# Changing a minibinder against a DUF4388 protein

The target is a DUF4388 domain-containing protein from an Acidobacteriota bacterium.

Target sequence: MIFNTTRDKSPQKIRTDVTFAGNLAYVSIFDAVQTIENSRMTGLLIVRSKLHLASVSFNEGTIVDAEANSHNGIKAFREIIEVNSGTFKFTNSETEFAVVISITSNMNFLFDVLTELDNERAKKQGLRNLKDEDF

Starting minibinder: SESLRKSQFIMSIRKAKREKLSPEQQQGYQKKLRKGMDALQKSGKQTLSSIIEIMISLLPPFLKKRERERERERERE

Modelled complex:
């Protein structure tokens, strides 16, 4: 009797349960999130780059947590949102994750995070005299 | 691809807003963007394209024309 086996490697979380994957040079984090949302997937989006190994947890298409290095929750997600090189893979989970990030819209959350990062950059550029309302 | 172009355009608008608007104007812009995105969510019309249209519409006129021209140029390439 002939049977097929999946070739072992490491790490098993990514290879055995991968639903989809992509290269960040061609498919952005925005698109990955939108895909997961549209299909209402429950699982883990794993992002790999030179400097980052990170994950974003989804319950029925909604972001509920993130983990990056020694951070979790929103702080971890801030490290992921602007990663523009490397790869990602999504793995399905049969069980939902604990809700650490409580939101009603993924896109609102993504743009809120981007807004906060932009605000932080603006503060660093003009620390002394950016109170002028002249425009 | 189309999805990458939209992402790059979002980043372009973020950069223009950050560089050309005062902190107070940026705060006003950001509050209006959130309100617009909330309305899109409630109506079931929230897409990257509709969010981008709101982002452009909230820019001052001098930036709005420039960003629409950049969008048209990217679509032709």
């Amino acid at each position: 009797m002939i049977f097929n086996t999946t070739r072992d490697k490491s790490p098993q979380k990514i290879r055995t349960d991968v639903t989809f994957a992509g290269n960040l040079a061609y498919v952005s984090i925005f698109d990955a999130v939108q895909t997961i949302e549209n299909s209402r997937m429950t699982g883990l989006l794993i992002v790999r780059s030179k400097l980052h190994l990170a994950s974003v947890s989804f319950n029925e298409g909604t972001i509920v947590d993130a983990e990056a290095n020694s951070h979790n929750g929103i702080k971890a997600f801030r490290e992921i949102i602007e990663v523009n090189s490397g790869t990602f893979k999504f793995t399905n989970s049969e069980t939902e994750f604990a809700v650490v990030i409580s939101i009603t819209s993924n896109m609102n959350f993504l743009f809120d995070v981007l807004t906060e990062l932009d605000n932080e950059r603006a503060k660093k550029q003009g620390l002394r005299n950016l109170k002028d309302e002249d425009f | 691809s189309e999805s990458l172009r939209k992402s790059q355009f979002i980043m372009s608008i973020r950069k223009a807003k950050r560089e050309k608007l005062s902190p107070e104007q940026q705060q006003g812009y950001q509050k209006k963007l959130r309100k617009g995105m909330d309305a899109l969510q409630k109506s079931g019309k929230q897409t990257l394209s509709s969010i981008i249209e709101i982002m452009i519409s909230l820019l001052p006129p001098f930036l709005k024309k420039r960003e629409r021209e950049r969008e048209r140029e990217r679509e032709r390439e």

All structures and outcomes here are computed rather than measured, and real binding may differ.

## Gln26→Leu

Gln26, in the binder's second helix, grazes the target's Asn119 and Ala122. Does Gln26→Leu leave predicted binding intact?

No, it badly impairs it. The model finds no convincing bound pose. Leucine may suit this peripheral spot less than a polar side chain does, but such slight contacts hardly explain the loss.

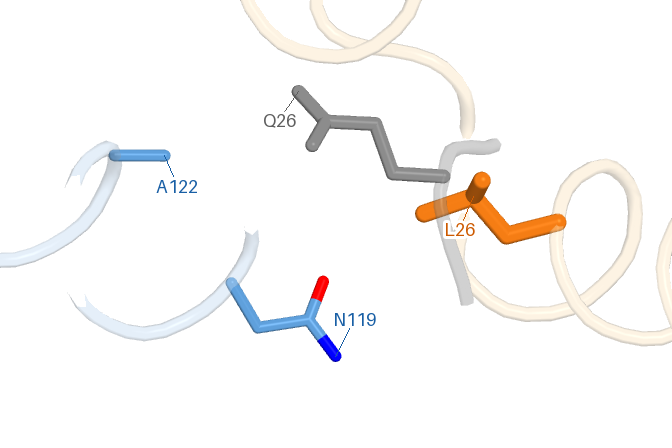
Gln26→Leu beside the target's Asn119 and Ala122, with the old side chain gray, the new one orange and target residues blue. Dashes in these pictures mark polar contacts in a single prediction; the text goes by what most predictions agree on, which may be fewer bonds.

## Glu24→Asp

Glu24, in the same helix, has no steady contact with the target. Is the binder with Glu24→Asp predicted to be weaker or stronger?

Stronger, and it becomes the best design so far. Aspartate keeps the charge on a shorter side chain and makes no steady contact either, so the cause is unclear.

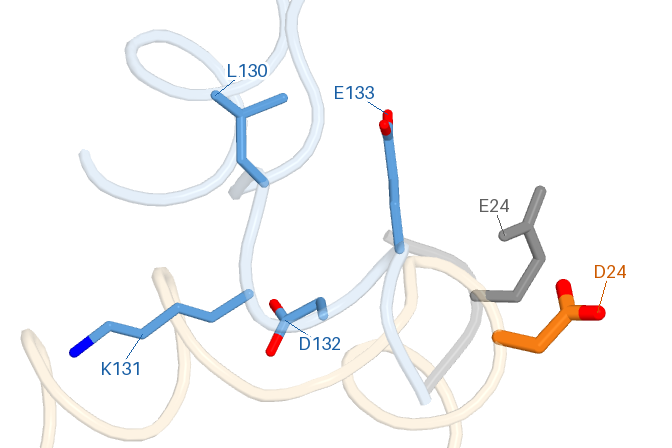
Glu24→Asp with target residues Leu130 to Glu133.

## Leu21→Ala

The binder's Leu21 sits in the loop between the first two helices, without a lasting target contact. Does Leu21→Ala give better predicted affinity than the best design so far?

No, far poorer, with no reliable pose. Lost contacts cannot explain this, though leucine might brace the binder's own turn.

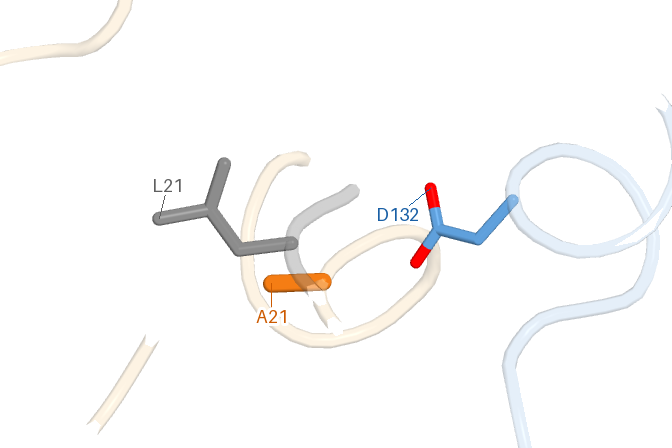
Leu21→Ala overlaid on the earlier pose, with the target's Asp132.

## Arg14→Gln

Arg14, in the binder's first helix, forms salt bridges with the target's Glu82 and Asp118. It also rests against Leu114, hydrogen bonds to that residue's backbone and lies near the positive Arg121. Does predicted binding survive Arg14→Gln?

No, it suffers severely, and the model cannot place the binder with confidence. Shorter, neutral glutamine cannot form either salt bridge, which probably outweighs any relief from repulsion by Arg121.

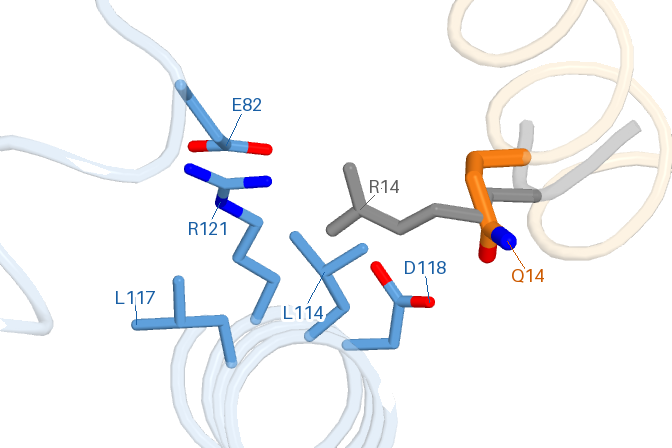
Arg14→Gln overlaid on the earlier pose, with the target's Glu82, Leu114, Asp118 and Arg121.

## Gln26→Tyr and Gln46→Ile

The binder's Gln26 now has no steady target contact, while its loop residue Gln46 leans on the target's Met107 and hydrogen bonds to Asn108. Weaker or stronger in the model: the binder with Gln26→Tyr and Gln46→Ile?

Much weaker, with no dependable pose. Isoleucine's side chain cannot hydrogen bond, but position 26 has already proved sensitive, so either change could be responsible.

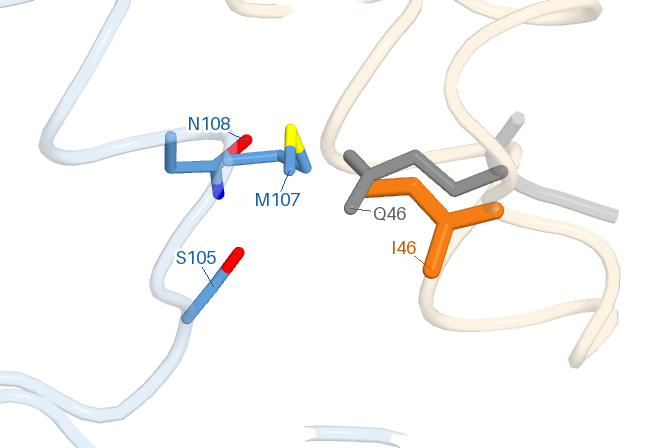
Gln46→Ile overlaid on the earlier pose, with the target's Ser105, Met107 and Asn108.

## Ile51→Ala

Ile51, in the binder's third helix, nestles against the target's Met107 and Phe111. Does Ile51→Ala raise predicted affinity?

No, it lowers it sharply, and no convincing complex emerges. Alanine's lone methyl group probably leaves a gap against these hydrophobic residues.

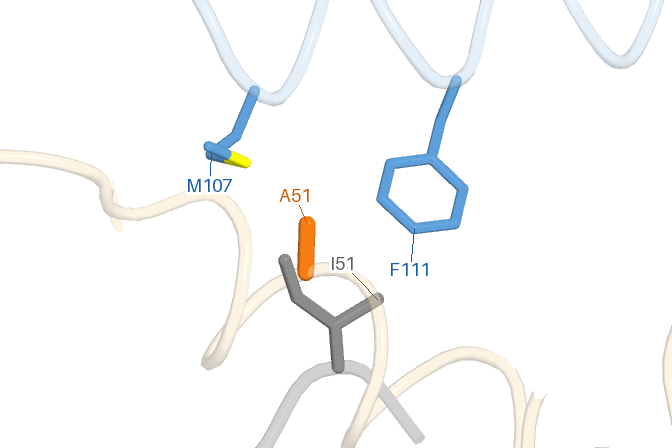
Ile51→Ala overlaid on the earlier pose, with the target's Met107 and Phe111.

## Lys20→Tyr and Arg34→Asn

The binder's Lys20, in the first helix, has no steady target contact, and Arg34, in the second, forms a salt bridge with the target's Asp112. Do Lys20→Tyr and Arg34→Asn leave modelled binding intact?

Yes, essentially untouched, and neither is carried forward. Tyr20 finds no steady partner, while Asn34 hydrogen bonds to Asp112 and touches the target's Asn108.

Elsewhere, the binder's Gln30 and Leu33 settle against the target's Phe111, and Gln30 moves its hydrogen bond from Asn119 to Thr115. The binder's Lys17 loses its salt bridge to Asp118, and Gln46 its hydrogen bond to Asn108. The gains and losses appear to cancel.

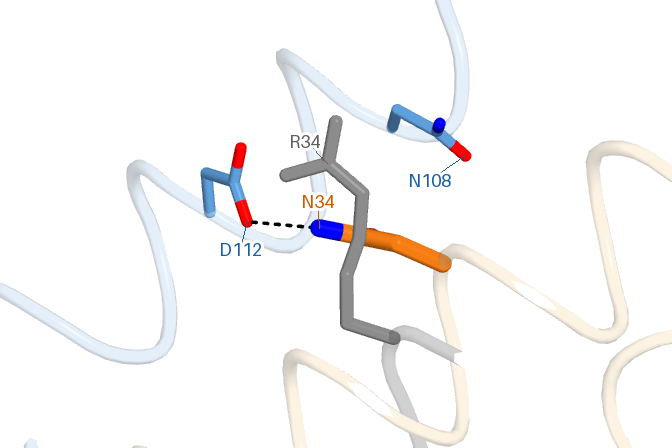
Arg34→Asn with the target's Asn108 and Asp112.

## Glu19→Ala

Glu19, late in the binder's first helix, makes no stable contact with the target. Is the binder with Glu19→Ala expected to be weaker or stronger?

Far weaker, without a trustworthy pose. Glutamate might stabilize this stretch of mostly positive residues, but the interface offers no explanation.

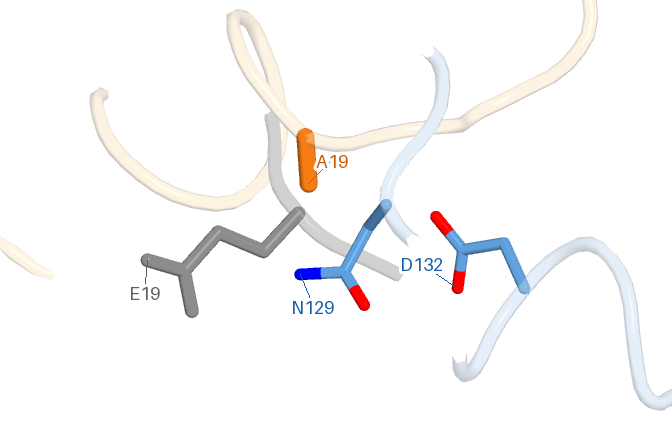
Glu19→Ala overlaid on the earlier pose, with the target's Asn129 and Asp132.

## Thr47→Asn

Thr47, in the loop before the binder's third helix, just brushes the target's Gln34. Does Thr47→Asn improve on the predicted affinity of the best design so far?

Yes, and the change is kept. Asn47 also only brushes Gln34, but new hydrogen bonds join the binder's Gln41 to the backbone of the target's Thr104, and the backbone of the binder's Gln46 to Gln34. Asparagine may let the loop sit more favorably.

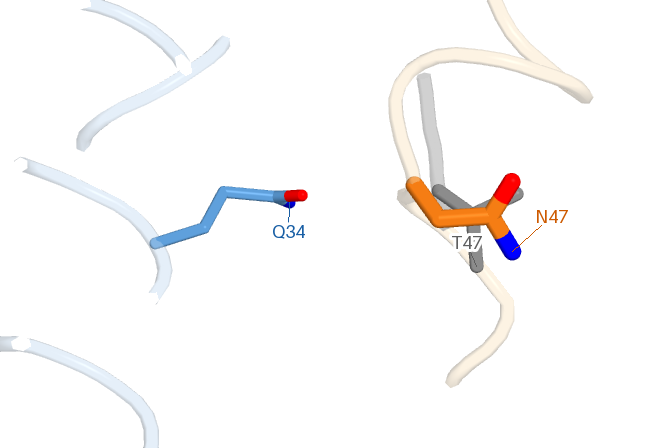
Thr47→Asn with the target's Gln34.

## Ile56→Tyr

Ile56, in the binder's third helix, lies away from the target. Does predicted binding hold up under Ile56→Tyr?

Yes, it improves, giving a new best design so far. Tyr56 has no steady target contact either. However, the binder's Leu48 now reaches the target's Phe111, and its backbone hydrogen bonds to the target's Gln34 in place of Gln46's. The benefit is probably indirect, perhaps a small shift of the helix.

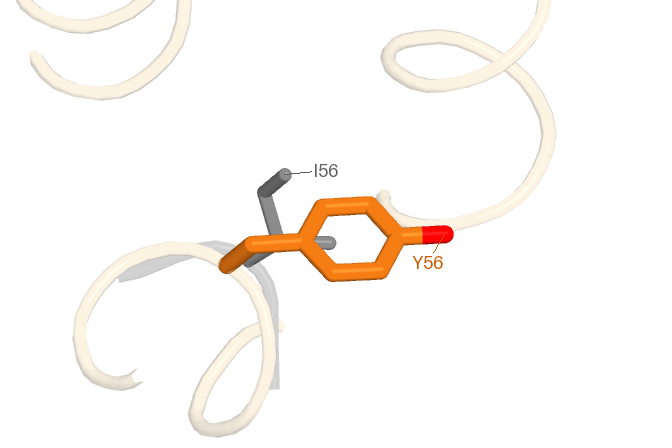
Ile56→Tyr, with no target residue near enough to show.

## Leu33→Phe

Leu33, in the binder's second helix, has no steady target contact in the best design so far. Weaker or stronger, by prediction: the binder with Leu33→Phe?

Much weaker, and its placement becomes uncertain. The larger ring might crowd the binder's core or the target's nearby Phe111, though no contacts confirm this.

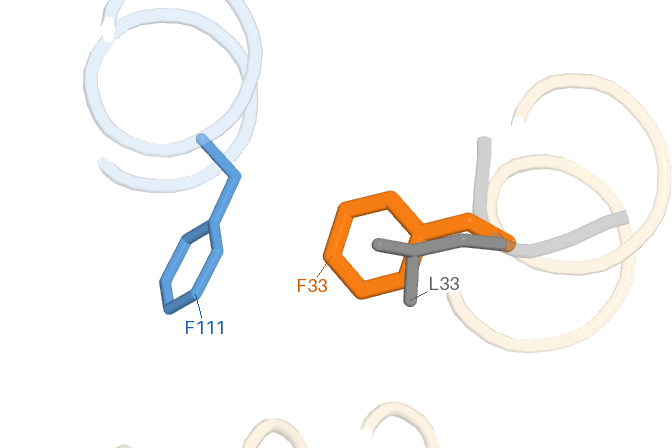
Leu33→Phe overlaid on the earlier pose, with the target's Phe111.

## Leu48→Tyr

Leu48, at the start of the binder's third helix, lies against the target's Phe30 and Phe111, with a backbone hydrogen bond to Gln34. Does Leu48→Tyr give better computed affinity?

No, far poorer. Tyr48 touches the target's Phe30, Gln34, Met107 and Phe111 and hydrogen bonds to Phe30's backbone, while the binder's Met37 gains contact with Asn108. Yet the backbone bond to Gln34 is gone, and the ring may be too bulky here. More contacts need not mean a better fit.

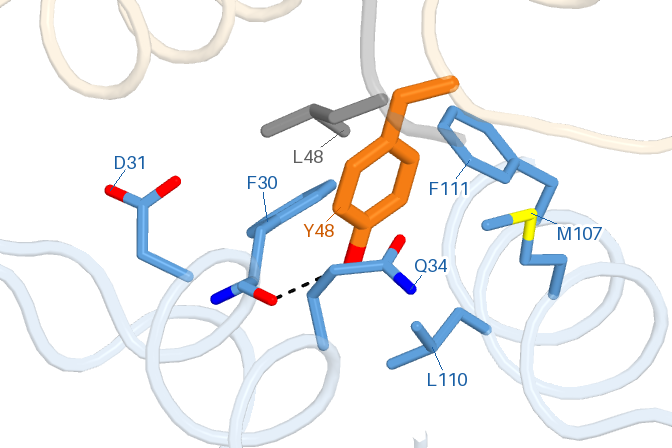
Leu48→Tyr with the target's Phe30, Gln34, Met107 and Phe111.

## Leu48→Phe

Leu48 remains in place, touching the same two target phenylalanines and Gln34. Does Leu48→Phe preserve predicted binding?

No, it greatly impairs it. Phe48 keeps the backbone bond to Gln34 and touches the target's Phe30 and Asp31, but not Phe111. The binder's Ile10 loses Phe30, although Met37 again gains Asn108. Since both aromatic residues fare badly, the ring's size or shape is a likelier problem than tyrosine's hydroxyl.

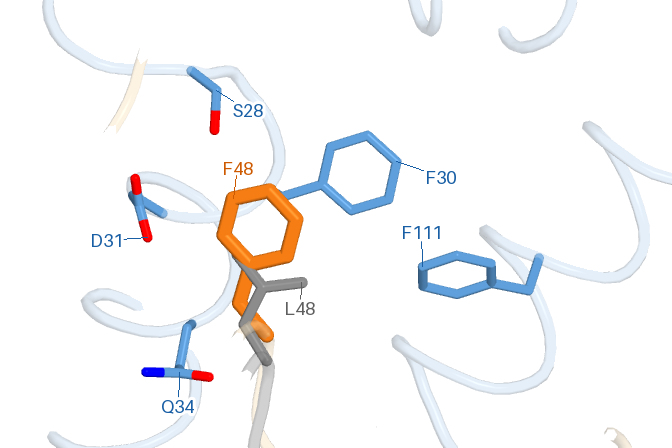
Leu48→Phe with the target's Phe30, Asp31, Gln34 and Phe111.

## Leu4→Ala and Ser43→Lys

Leu4, early in the binder's first helix, skims the target's Ala25 and Tyr26. Ser43, in its second helix, has no steady target contact. Is the binder with Leu4→Ala and Ser43→Lys predicted to be weaker or stronger?

Stronger, and both changes are kept. Ala4 skims the same residues and Lys43 finds no steady partner, but the binder's Met11 now meets the target's Glu82. Both new residues suit helices, which may help, but their contributions cannot be separated.

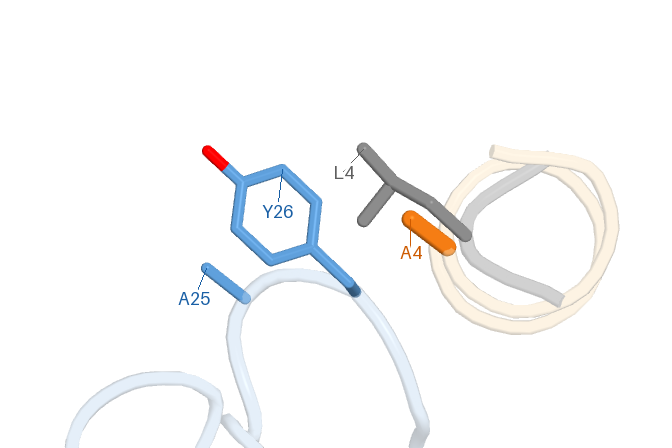
Leu4→Ala with the target's Ala25 and Tyr26.

## Ala4→Pro

The binder's new Ala4 only lightly touches the target's Ala25 and Tyr26. Does Ala4→Pro bring better predicted affinity than the best design so far?

No, far poorer, with no credible pose. Unlike leucine and alanine, proline has a constrained backbone with no amide hydrogen, which may distort the start of the helix.

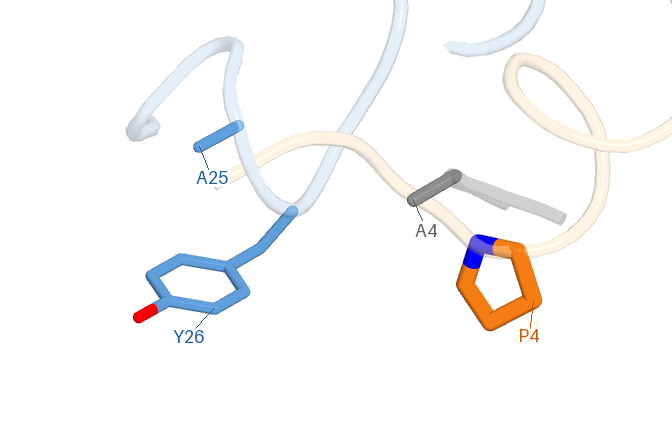
Ala4→Pro overlaid on the earlier pose, with the target's Ala25 and Tyr26.

## Ile10→Val and Glu19→His

In the binder's first helix, Ile10 presses against the target's Phe30 and Phe111, and Glu19 now grazes Gln125. Do Ile10→Val and Glu19→His leave predicted binding intact?

No, it drops steeply, and the model settles on no clear pose. Valine may be too short to pack against both rings, but replacing Glu19 was costly on its own, so the blame cannot be assigned.

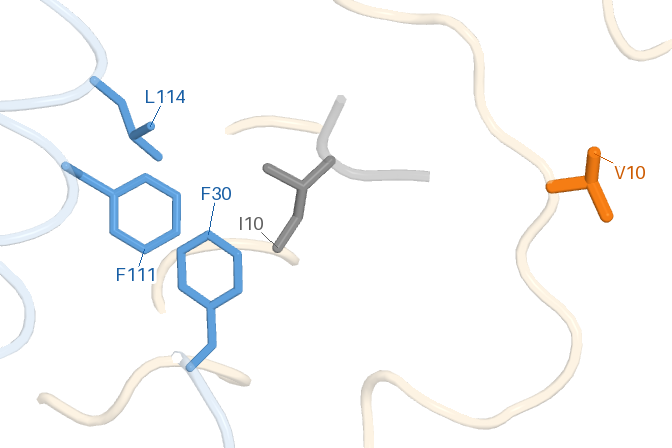
Ile10→Val overlaid on the earlier pose, with the target's Phe30, Phe111 and Leu114.

## What this target wants

The best design overall carries Leu4→Ala, Glu24→Asp, Ser43→Lys, Thr47→Asn and Ile56→Tyr. It is predicted to bind far better than the starting design, with a confidently modelled interface, although none of these residues makes a firm target contact.

Final minibinder: SESARKSQFIMSIRKAKREKLSPDQQQGYQKKLRKGMDALQKKGKQNLSSIIEIMYSLLPPFLKKRERERERERERE

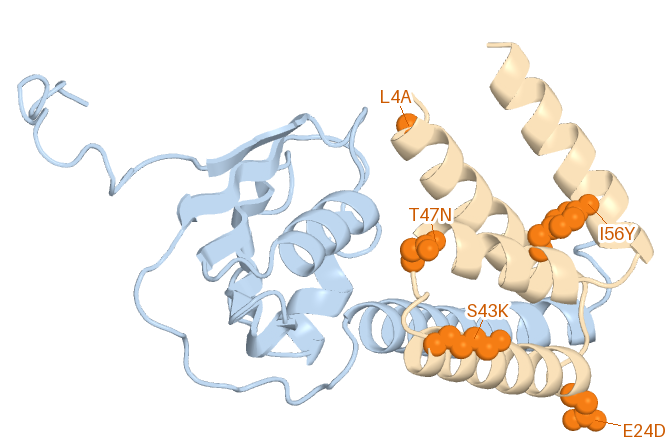
The final complex, with the target pale blue, the binder pale orange and the changed side chains as orange spheres.

The predictions favor covering the target's Phe30, Met107 and Phe111 with medium-sized, nonaromatic hydrophobic side chains, here the binder's Ile10, Met11, Met37, Leu48, Ile51 and Met55. Shrinking Ile51 to alanine and giving position 48 an aromatic ring are both costly.

Beside that patch, they favor a long, positive side chain at binder position 14 to reach the target's Glu82 and Asp118, with the binder's Lys17 and Arg18 also pairing with Asp118. The salt bridge from the binder's Arg34 to Asp112 looks more replaceable. Polar binder residues line the rim: Ser3 hydrogen bonds to the target's Asp31, Gln30 to Asn119, and Asp38, Gln41 and Gln46 to Asn108.

The predictions also favor keeping the binder's Glu19, Leu21, Gln26 and Leu33, despite their scant target contact, and avoiding proline at position 4.